Mutating a nanobody against a minor tail protein

A tryptophan at the very end of the target sequence is the most distinctive residue of this site, which also offers aliphatic side chains and several acidic ones. The target is a minor tail protein, or possibly one domain of it, and the binder is a 118-residue nanobody. All structures and binding outcomes described here are computed predictions, not measurements.

Target sequence: MRHILSFIGNPVGLTRPYRYQVVELESLGKVQLWSDWGGDRWDIGHSKEIPVDLSAESVADIMRDFITGVIDSDEYNALLPW

Starting nanobody: QVQLQESGGGLVQAGGSLRLSCAGSGRVESILATAWFRQAPGKEREFVSSILRRHPVTVYRDSVKGRFTIARDNAANAVYLQMNSLKPEDTAVYYCAAKLKGEEEPYWGQGTQVTVSS

Structure prediction before any mutation:
């Protein structure tokens, strides 16, 4: 397991920010978004297979942009997958 | 309905540069994202880069990061791919594609040939 990035996000409809981290599961070819949900432990929120044409870092950046509201769901789906 | 027309391909020596253009017409305001793909003979079409129409968010295939830059000019309904430090393995037909809001299948251009000689 490799840590890619961490960030603070406040998803739509929530009253306070949550902590997130994105990790790569190298043996599985997956990227996972973990959230603390305002608590003291990490729960798995999202899990994606890494497309053959993209890096784990690219998938993580797109996940962060979606969670933080930089892009909407139509744009997120237009970026992943082609 | 969108029509896409690529241009700017050609023959260039390794280490050289080319700039590809993708001109859009039709319902261009419905475009969510525009992407460049490439296909070398005997290989599957592969993703190169993409850009959102309404936000400055870009995605790159790892092998082109730092060498290729995607950009857009929404007033001209155009997307560009600046290709620097070209290598023989970049030789391919380059296609632009657009995903439109509310449509599952992308629209494709006809392609432009890029040939990088050693």
């Amino acid at each position: 397991m490799r840590h890619i990035l961490s960030f603070i996000g406040n998803p739509v409809g929530l009253t306070r920010p949550y902590r997130y981290q994105v990790v790569e599961l190298e043996s599985l070819g997956k990227v996972q978004l973990w959230s603390d949900w305002g608590g003291d432990r990490w729960d798995i929120g999202h899990s994606k297979e890494i497309p053959v044409d993209l890096s784990a870092e690219s998938v993580a950046d797109i996940m962060r942009d979606f969670i933080t509201g930089v892009i909407d769901s139509d744009e997120y789906n237009a970026l992943l997958p082609w | 309905q969108v029509q896409l027309q690529e241009s700017g391909g050609g023959l260039v020596q390794a280490g050289g540069s080319l700039r590809l253009s993708c001109a859009g017409s039709g319902r261009v305001e419905s475009i969510l994202a525009t992407a460049w793909f490439r296909q070398a003979p005997g290989k599957e079409r592969e993703f190169v880069s993409s850009i959102l129409r309404r936000h400055p968010v870009t995605v790159y295939r790892d092998s082109v990061k730092g060498r290729f830059t995607i950009a857009r000019d929404n007033a001209a309904n155009a997307v560009y791919l600046q290709m620097n430090s070209l290598k023989p393995e970049d030789t391919a037909v380059y296609y632009c594609a657009a995903k439109l809001k509310g449509e599952e299948e992308p629209y494709w251009g006809q392609g432009t040939q890029v040939t990088v000689s050693s």

Numbering runs sequentially along each chain and follows no antibody scheme. In the starting model, binder Ala35, Phe37, Ala97 and Lys99 surround that tryptophan, target Trp82. Every mutation is in the binder, and each mutant is compared with the parent, meaning the best design so far.

1. Thr34 in CDR1 grazes target Trp82, while Leu52 in CDR2 rests against target Ile71, Glu75 and Leu79. Do p.Thr34Ile and p.Leu52Tyr together weaken binding? Prediction: Yes, they do, severely. The mutant cannot be placed reliably on the target, so its contacts are unknown. Tyrosine may be too bulky for the space leucine fills, although the change at 34 could also be responsible.

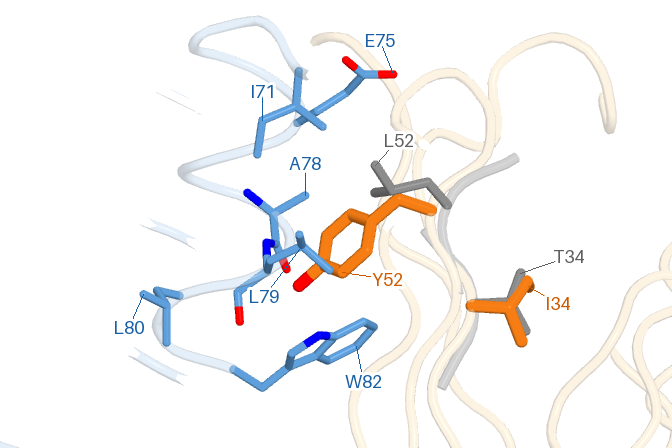
Mutations p.Leu52Tyr and p.Thr34Ile overlaid on the parent's pose, with old side chains gray, new ones orange and target residues, including Ile71, Glu75, Leu79 and Trp82, blue. Here and below, any dashes link polar atoms that lie close in one sampled model; the discussion ignores those that don't recur across predictions.

2. The parent still has Thr34 beside target Trp82 and Leu52 against target Ile71, Glu75 and Leu79. How is the thermodynamic favourability of binding affected by p.Thr34Ile with p.Leu52Phe? Prediction: It goes down sharply. Again no trustworthy complex emerges. Phenylalanine lacks tyrosine's hydroxyl, so suspicion falls on the ring at 52, the shared Ile34, or both.

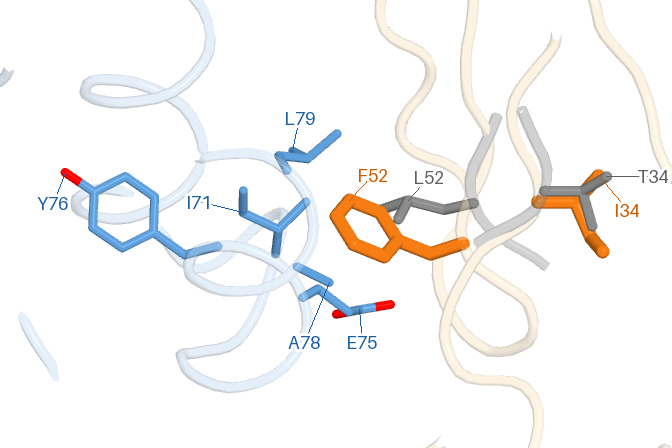
Mutations p.Leu52Phe and p.Thr34Ile with target Ile71, Glu75 and Leu79.

3. Leu32 in CDR1 lies against Asp74 and Ala78 on a target helix. If the p.Leu32Trp mutant were made, would it lose grip on the target? Prediction: Yes, its grip would loosen greatly. Its position on the target becomes uncertain. A large, rigid indole probably cannot sit against the helix as leucine does.

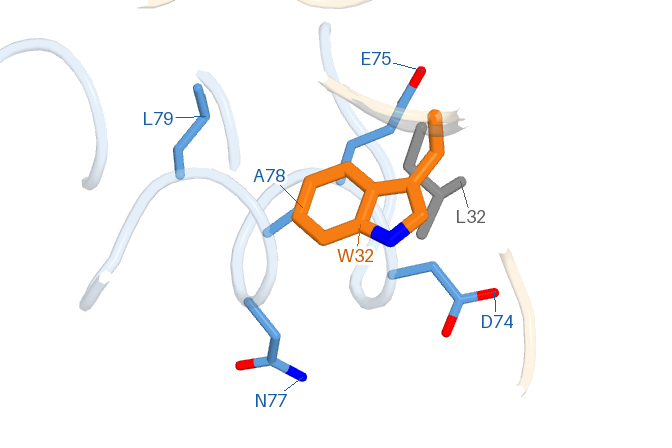
Mutation p.Leu32Trp overlaid on the parent's pose, with target Asp74, Asn77 and Ala78.

4. Phenylalanine is another possible replacement for Leu32, next to target Asp74 and Ala78. After p.Leu32Phe, does the binder attach better than before? Prediction: No, it attaches less well. The loss is smaller than with tryptophan, but the contacts remain unresolved. Since phenylalanine is also hydrophobic, shape seems to matter here.

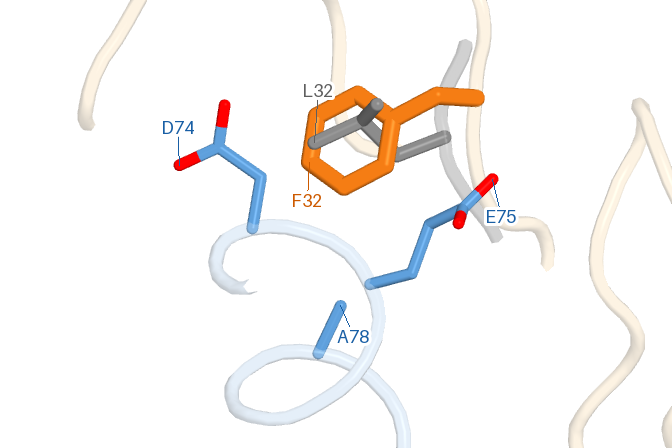
Mutation p.Leu32Phe with target Asp74, Glu75 and Ala78.

5. Lys99 in CDR3 hydrogen-bonds to the backbone of target Ala78 and Pro81 and leans on Ala78 and Trp82, while binder Leu32 meets target Asp74 and Ala78. Do p.Leu32His and p.Lys99Gln weaken binding? Prediction: Yes, by a wide margin. No dependable arrangement is found. Histidine puts yet another ring at 32, and the shorter, neutral glutamine may not reproduce lysine's backbone bonds, but these effects cannot be separated.

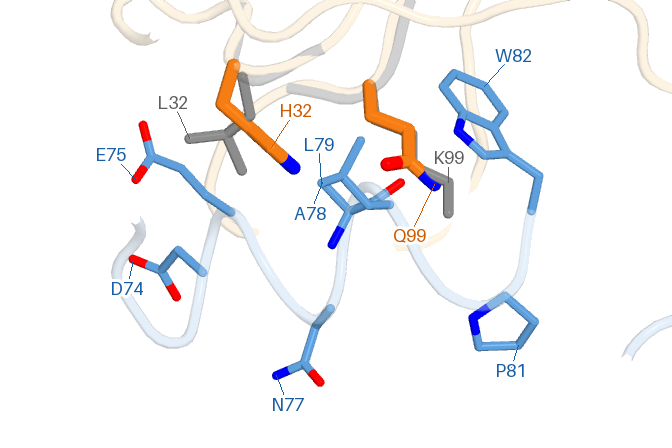
Mutations p.Lys99Gln and p.Leu32His overlaid on the parent's pose, with target Asp74, Ala78, Pro81 and Trp82.

6. Val57 in CDR2 only skims target Asp65, Val70, Ile71 and Leu79, and Glu104 in CDR3 makes no lasting contact. How is the favourability of binding affected by p.Val57Tyr and p.Glu104Tyr? Prediction: It goes up, and this mutant becomes the parent. Tyr57 settles against the residues valine only skims and hydrogen-bonds to target Asp65. Binder His55 switches its hydrogen bond from target Glu75 to the Val70 backbone, and binder Asp62 loses its bond to target Ser55. Tyr104 stays off the target, so Tyr57, a hydrophobic ring with a polar tip, is the likelier contributor, though neither is tested alone.

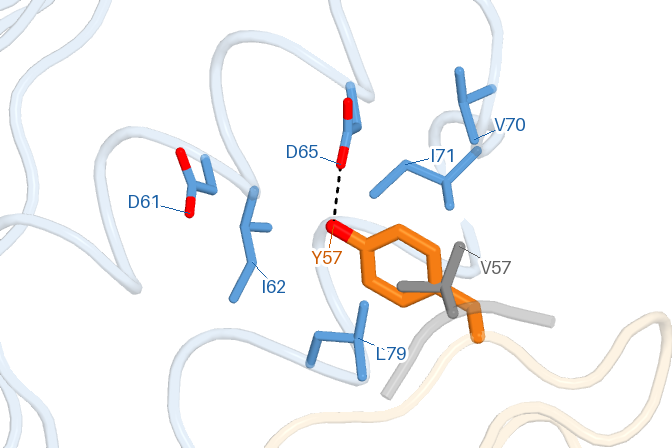
Mutation p.Val57Tyr with target Asp65, Val70, Ile71 and Leu79.

7. Arg54 in CDR2 forms a salt bridge with target Glu75 and a hydrogen bond to the backbone of target Val70. Would the p.Arg54Tyr mutant lose grip? Prediction: Yes, its grip would loosen. Tyr54 finds no stable partner, and binder Arg61 no longer presses against target Asp53, although binder Asp62 regains its bond to target Ser55. This acidic stretch appears to favour a positive side chain.

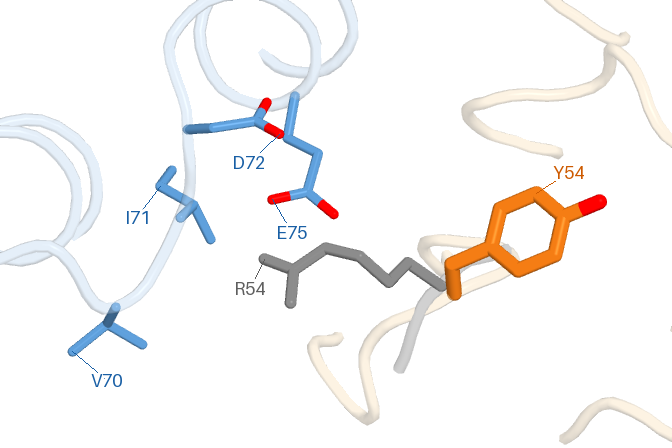
Mutation p.Arg54Tyr with target Val70, Asp72 and Glu75.

8. Binder Ala33 brushes target Ala78 and Trp82, and binder Ala97 touches that tryptophan too. In CDR2, Tyr57 bonds to target Asp65 and Val59 meets target Leu54 and Ile62. After p.Ala33Gly, p.Tyr57Ala, p.Val59Ile and p.Ala97Thr, does the binder attach better? Prediction: No, it attaches far less well. Ala57 keeps only a faint contact with target Leu79, binder positions 33, 35 and 97 let go of Trp82, and binder Arg54 loses its bridge to target Glu75. Ile59 additionally reaches target Leu79 and Leu80, but this and other new contacts apparently cannot make up for the losses.

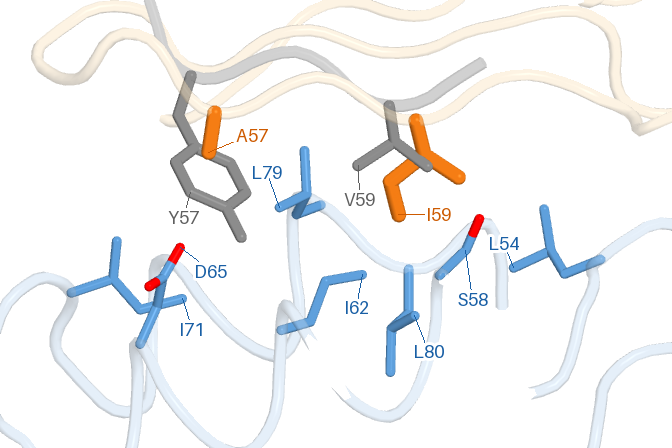
Mutations p.Val59Ile and p.Tyr57Ala with target Leu54, Ile62, Asp65 and Leu79.

9. Binder Leu52 still sits against target Ile71, Glu75 and Leu79. Does p.Leu52Val weaken binding? Prediction: No, it strengthens it, and Val52 is carried forward. Valine keeps target Glu75 and Leu79 but gives up Ile71. Binder Ser50 now meets target Trp82, while binder Val59 and Arg61 lose some packing. The contacts alone do not explain the gain; a smaller residue may let CDR2 seat more comfortably, which would fit the results for mutants with rings at 52.

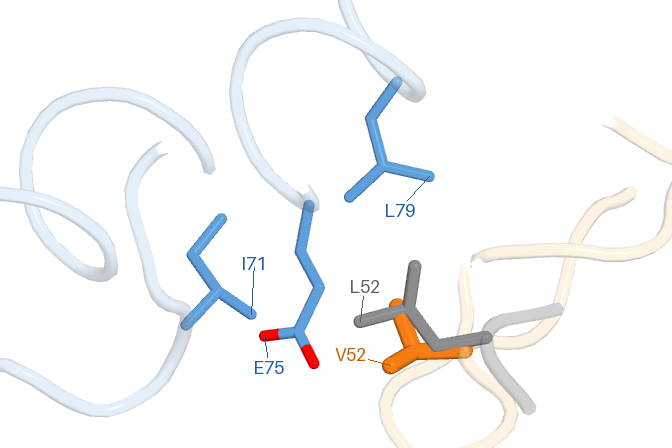
Mutation p.Leu52Val with target Ile71, Glu75 and Leu79.

10. Along CDR2, Ser50 touches target Trp82, Arg54 pairs with target Asp72 and Glu75, Tyr57 bonds to target Asp65, and Val59 meets target Ile62. How do p.Ser50Arg, p.Arg54Ser, p.Tyr57Arg and p.Val59Ile affect the favourability of binding? Prediction: It goes down steeply. No reliable binding mode remains. Extra positive charge seems insufficient even on this acidic target, perhaps because the Arg54 salt bridges and the Tyr57 ring disappear together.

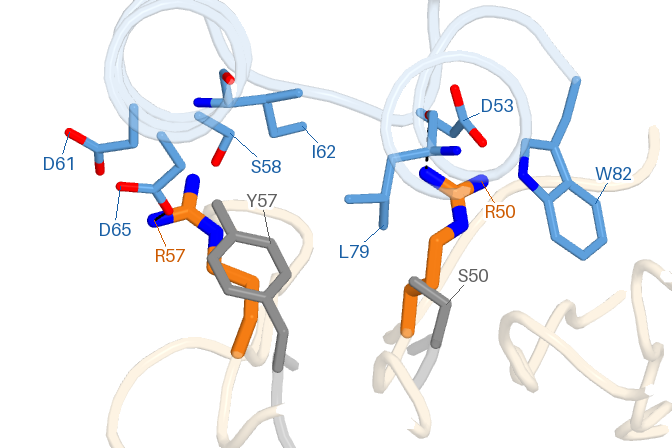
Mutations p.Tyr57Arg and p.Ser50Arg with target Asp61, Asp65, Leu79 and Trp82.

11. Binder Ala33 lightly touches target Leu79 and Trp82, and binder Ala97 now only grazes Trp82. His55 in CDR2 bonds to the backbone of target Val70, and Lys101 in CDR3 pairs with target Asp74. Would a mutant with p.Ala33Val, p.His55Val, p.Ala97Pro and p.Lys101Arg lose grip? Prediction: No, its grip would tighten, and all four mutations pass into the parent. Val33 nestles against target Ala78, Leu79 and Trp82, Pro97 lies against Trp82, and Arg101 preserves the salt bridge, while Val55 gives up the backbone bond. Closer enclosure of the tryptophan is a plausible cause, but no single mutation can be credited.

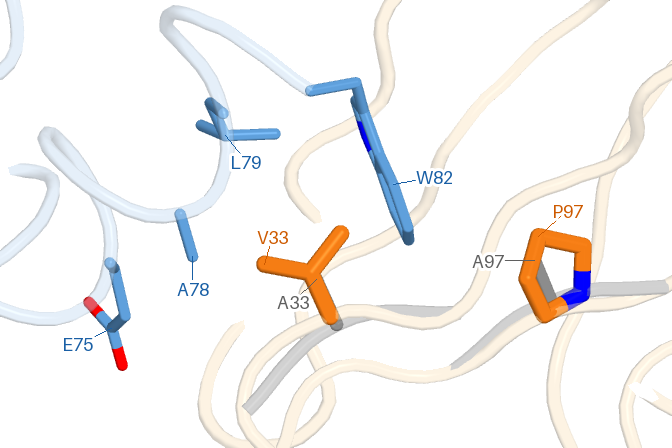
Mutations p.Ala33Val and p.Ala97Pro with target Ala78, Leu79 and Trp82.

12. Val28 in CDR1 has no persistent contact with the target. After p.Val28Thr, does the binder attach better? Prediction: No, about as before, so the parent is kept. Threonine makes no lasting contact either, and a similarly sized residue away from the interface presumably changes little.

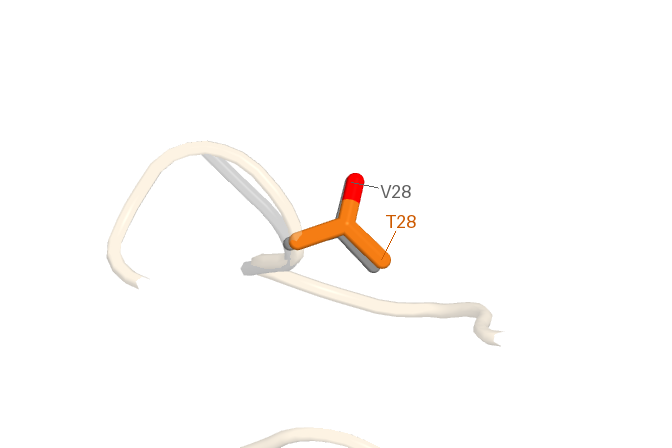
Mutation p.Val28Thr, with no target residue near enough to draw.

13. Binder Val33 contacts target Ala78, Leu79 and Trp82. In CDR2, Arg54 bridges to target Asp72 and Glu75, Tyr57 bonds to target Asp65, and Val59 touches target Leu54 and Ile62. Do p.Val33Ile, p.Arg54Lys, p.Tyr57Phe and p.Val59Ile weaken binding? Prediction: Yes, greatly. Both isoleucines keep the old contacts and Lys54 keeps the salt bridges, but Phe57 cannot hydrogen-bond to target Asp65, and binder Leu32 slips off target Ala78. The missing hydroxyl or the added bulk may be responsible, though so many contacts survive that the size of the drop is hard to explain.

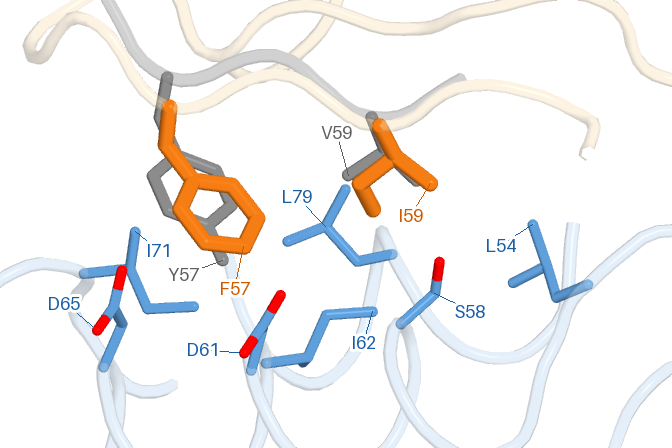
Mutations p.Tyr57Phe and p.Val59Ile with target Leu54, Ile62, Asp65 and Leu79.

14. Pro97, at the start of CDR3, lies against target Trp82. How is the thermodynamic favourability of binding affected by p.Pro97Ile? Prediction: It goes down. Isoleucine still touches the tryptophan, so the contacts offer no clear reason. Proline's compact ring may fit the indole better or help set the shape of the loop.

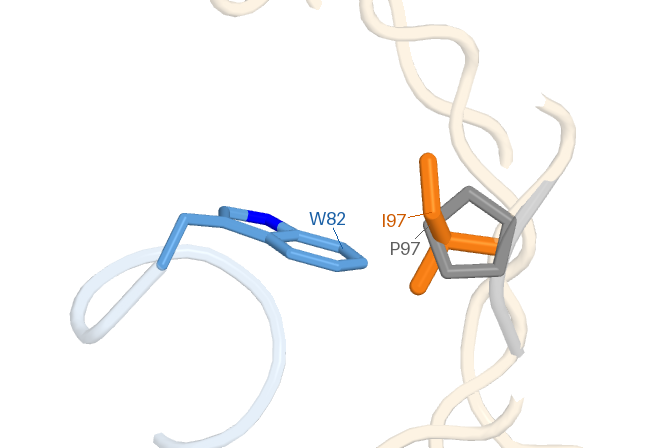
Mutation p.Pro97Ile with target Trp82.

15. The parent retains Pro97 beside target Trp82. If the p.Pro97Phe mutant were made, would it lose grip? Prediction: Yes, its grip would loosen. Phe97 has no steady partner, binder Val33 and Ala35 lose touch with Trp82, and binder Lys99 loses its bond to the target Ala78 backbone. The large ring probably disrupts the pocket that holds the tryptophan.

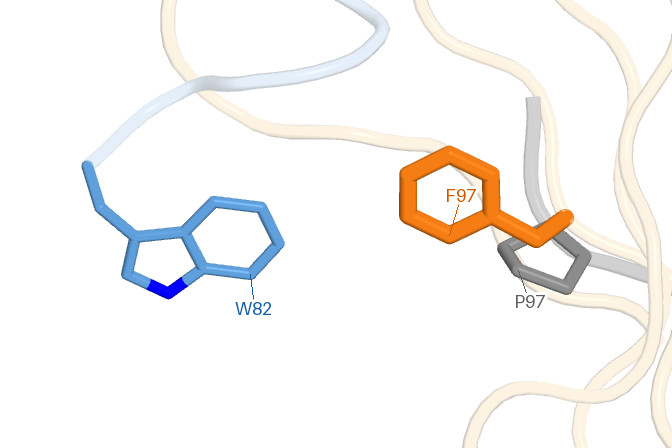
Mutation p.Pro97Phe with target Trp82.

16. Binder Ala35 contacts target Trp82 and binder Ser50 skims target Leu79 and Trp82, while Tyr57 and Arg101 engage target Asp65 and Asp74 respectively. After p.Ala35Met, p.Ser50Trp, p.Tyr57Phe and p.Arg101His, does the binder attach better? Prediction: No, it attaches much less well. The complex is too uncertain for contacts to be read. Crowding around target Trp82 and weaker polar pairing with the aspartates could both contribute.

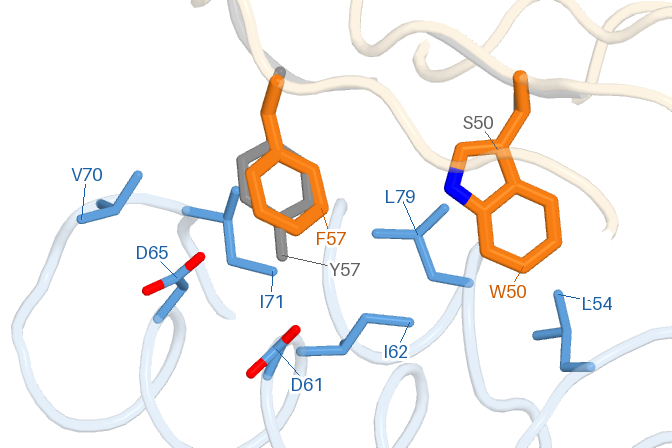
Mutations p.Tyr57Phe and p.Ser50Trp with target Ile62, Asp65, Ile71 and Leu79.

17. Val33 in CDR1 rests on target Ala78, Leu79 and Trp82. Does the reversion p.Val33Ala weaken binding? Prediction: No, binding looks unaffected, and the parent keeps valine. Alanine touches only Trp82, but binder Ser50, Val59 and Asp62 pick up contacts with target Trp82, Leu79 and Ser55 respectively, which may compensate. This suggests that the gain in mutant 11 does not depend on Val33.

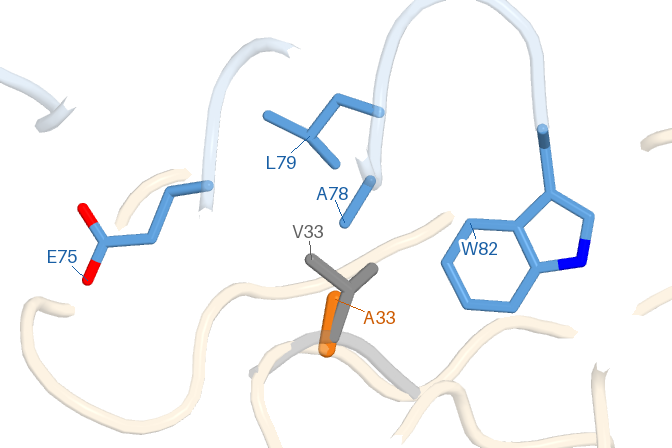
Mutation p.Val33Ala with target Ala78, Leu79 and Trp82.

18. In CDR2, Ser50 grazes target Leu79 and Trp82, Val55 grazes target Val70 and Ile71, and Tyr57 covers the patch around target Asp65. Pro106 in CDR3 leans on target Trp82. How is the favourability of binding affected by p.Ser50Trp, p.Val55Ile, p.Tyr57Gly and p.Pro106Phe? Prediction: It falls a long way. The binder has no convincing placement. Glycine removes the whole side chain at 57, and large rings at 50 and 106 may crowd the target's tryptophan, but their separate effects are unknown.

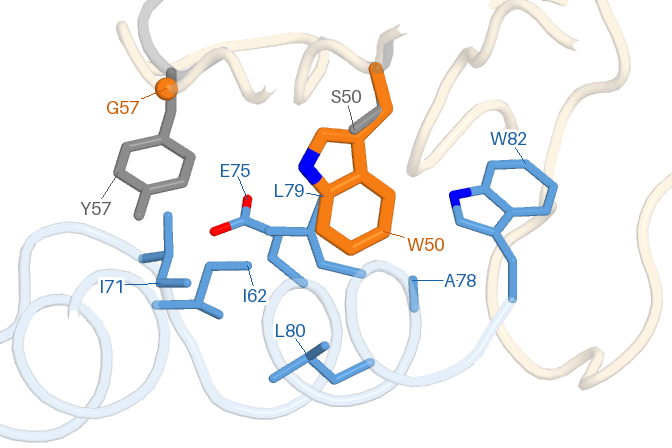
Mutations p.Tyr57Gly and p.Ser50Trp overlaid on the parent's pose, with target Ile62, Ile71, Leu79 and Trp82.

19. Neither Val28 in CDR1 nor Glu105 in CDR3 holds a steady contact with the target. Would a mutant with p.Val28Thr and p.Glu105Ala lose grip? Prediction: No, its grip stays about the same, and the parent stands. The new residues also stay clear of the target, which probably explains why removing a negative charge here makes little difference.

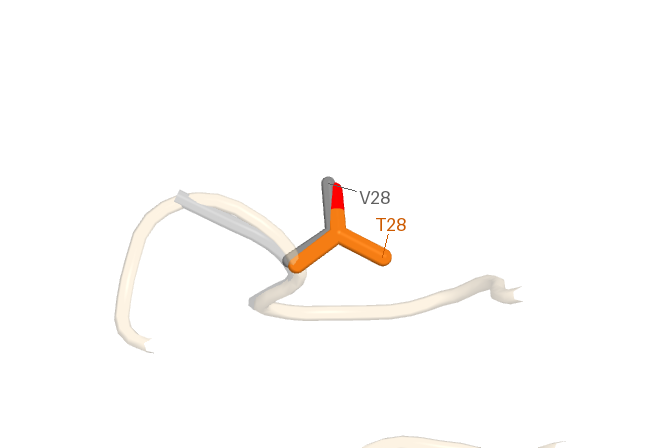
Mutation p.Val28Thr, with no target residue within drawing distance.

The best design overall is mutant 11, which is predicted to bind far better than the starting nanobody and has a confidently modelled interface. It carries p.Ala33Val, p.Leu52Val, p.His55Val, p.Val57Tyr, p.Ala97Pro, p.Lys101Arg and p.Glu104Tyr.

Final nanobody: QVQLQESGGGLVQAGGSLRLSCAGSGRVESILVTAWFRQAPGKEREFVSSIVRRVPYTVYRDSVKGRFTIARDNAANAVYLQMNSLKPEDTAVYYCPAKLRGEYEPYWGQGTQVTVSS

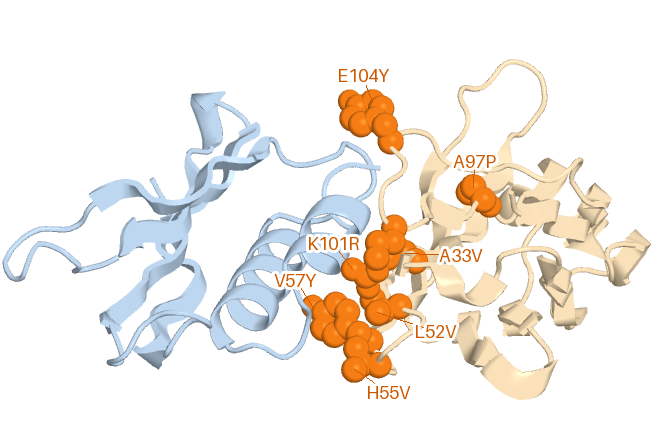
The whole final complex, with the target pale blue, the binder pale orange and side chains that differ from the start as orange spheres.

The predictions favour a binder that encloses target Trp82 without crowding it. Compact residues at binder positions 33, 35, 97 and 106 line that pocket alongside Phe37 and Lys99, which also bonds to the target backbone. Proline is preferred to isoleucine or phenylalanine at 97, while alanine and valine both serve at 33. For the hydrophobic surface around target Ile71 and Leu79, the models favour a small valine at 52 and a tyrosine at 57 whose hydroxyl reaches target Asp65, although the evidence for tyrosine comes only from combined mutations.

The target's acidic residues are best met, in these models, by well-placed positive charges: Arg54 for target Asp72 and Glu75, Arg61 for target Asp53, and arginine or lysine at 101 for target Asp74. Framework Phe47 adds a backbone bond to target Asp53. The predictions argue against aromatic rings in place of binder Leu32 and against losing the charge at 54. Less directly, they also discourage bulky residues at 50 and 52 and any replacement of Tyr57. The changes tried at 28 and 105, away from the interface, bring no predicted benefit.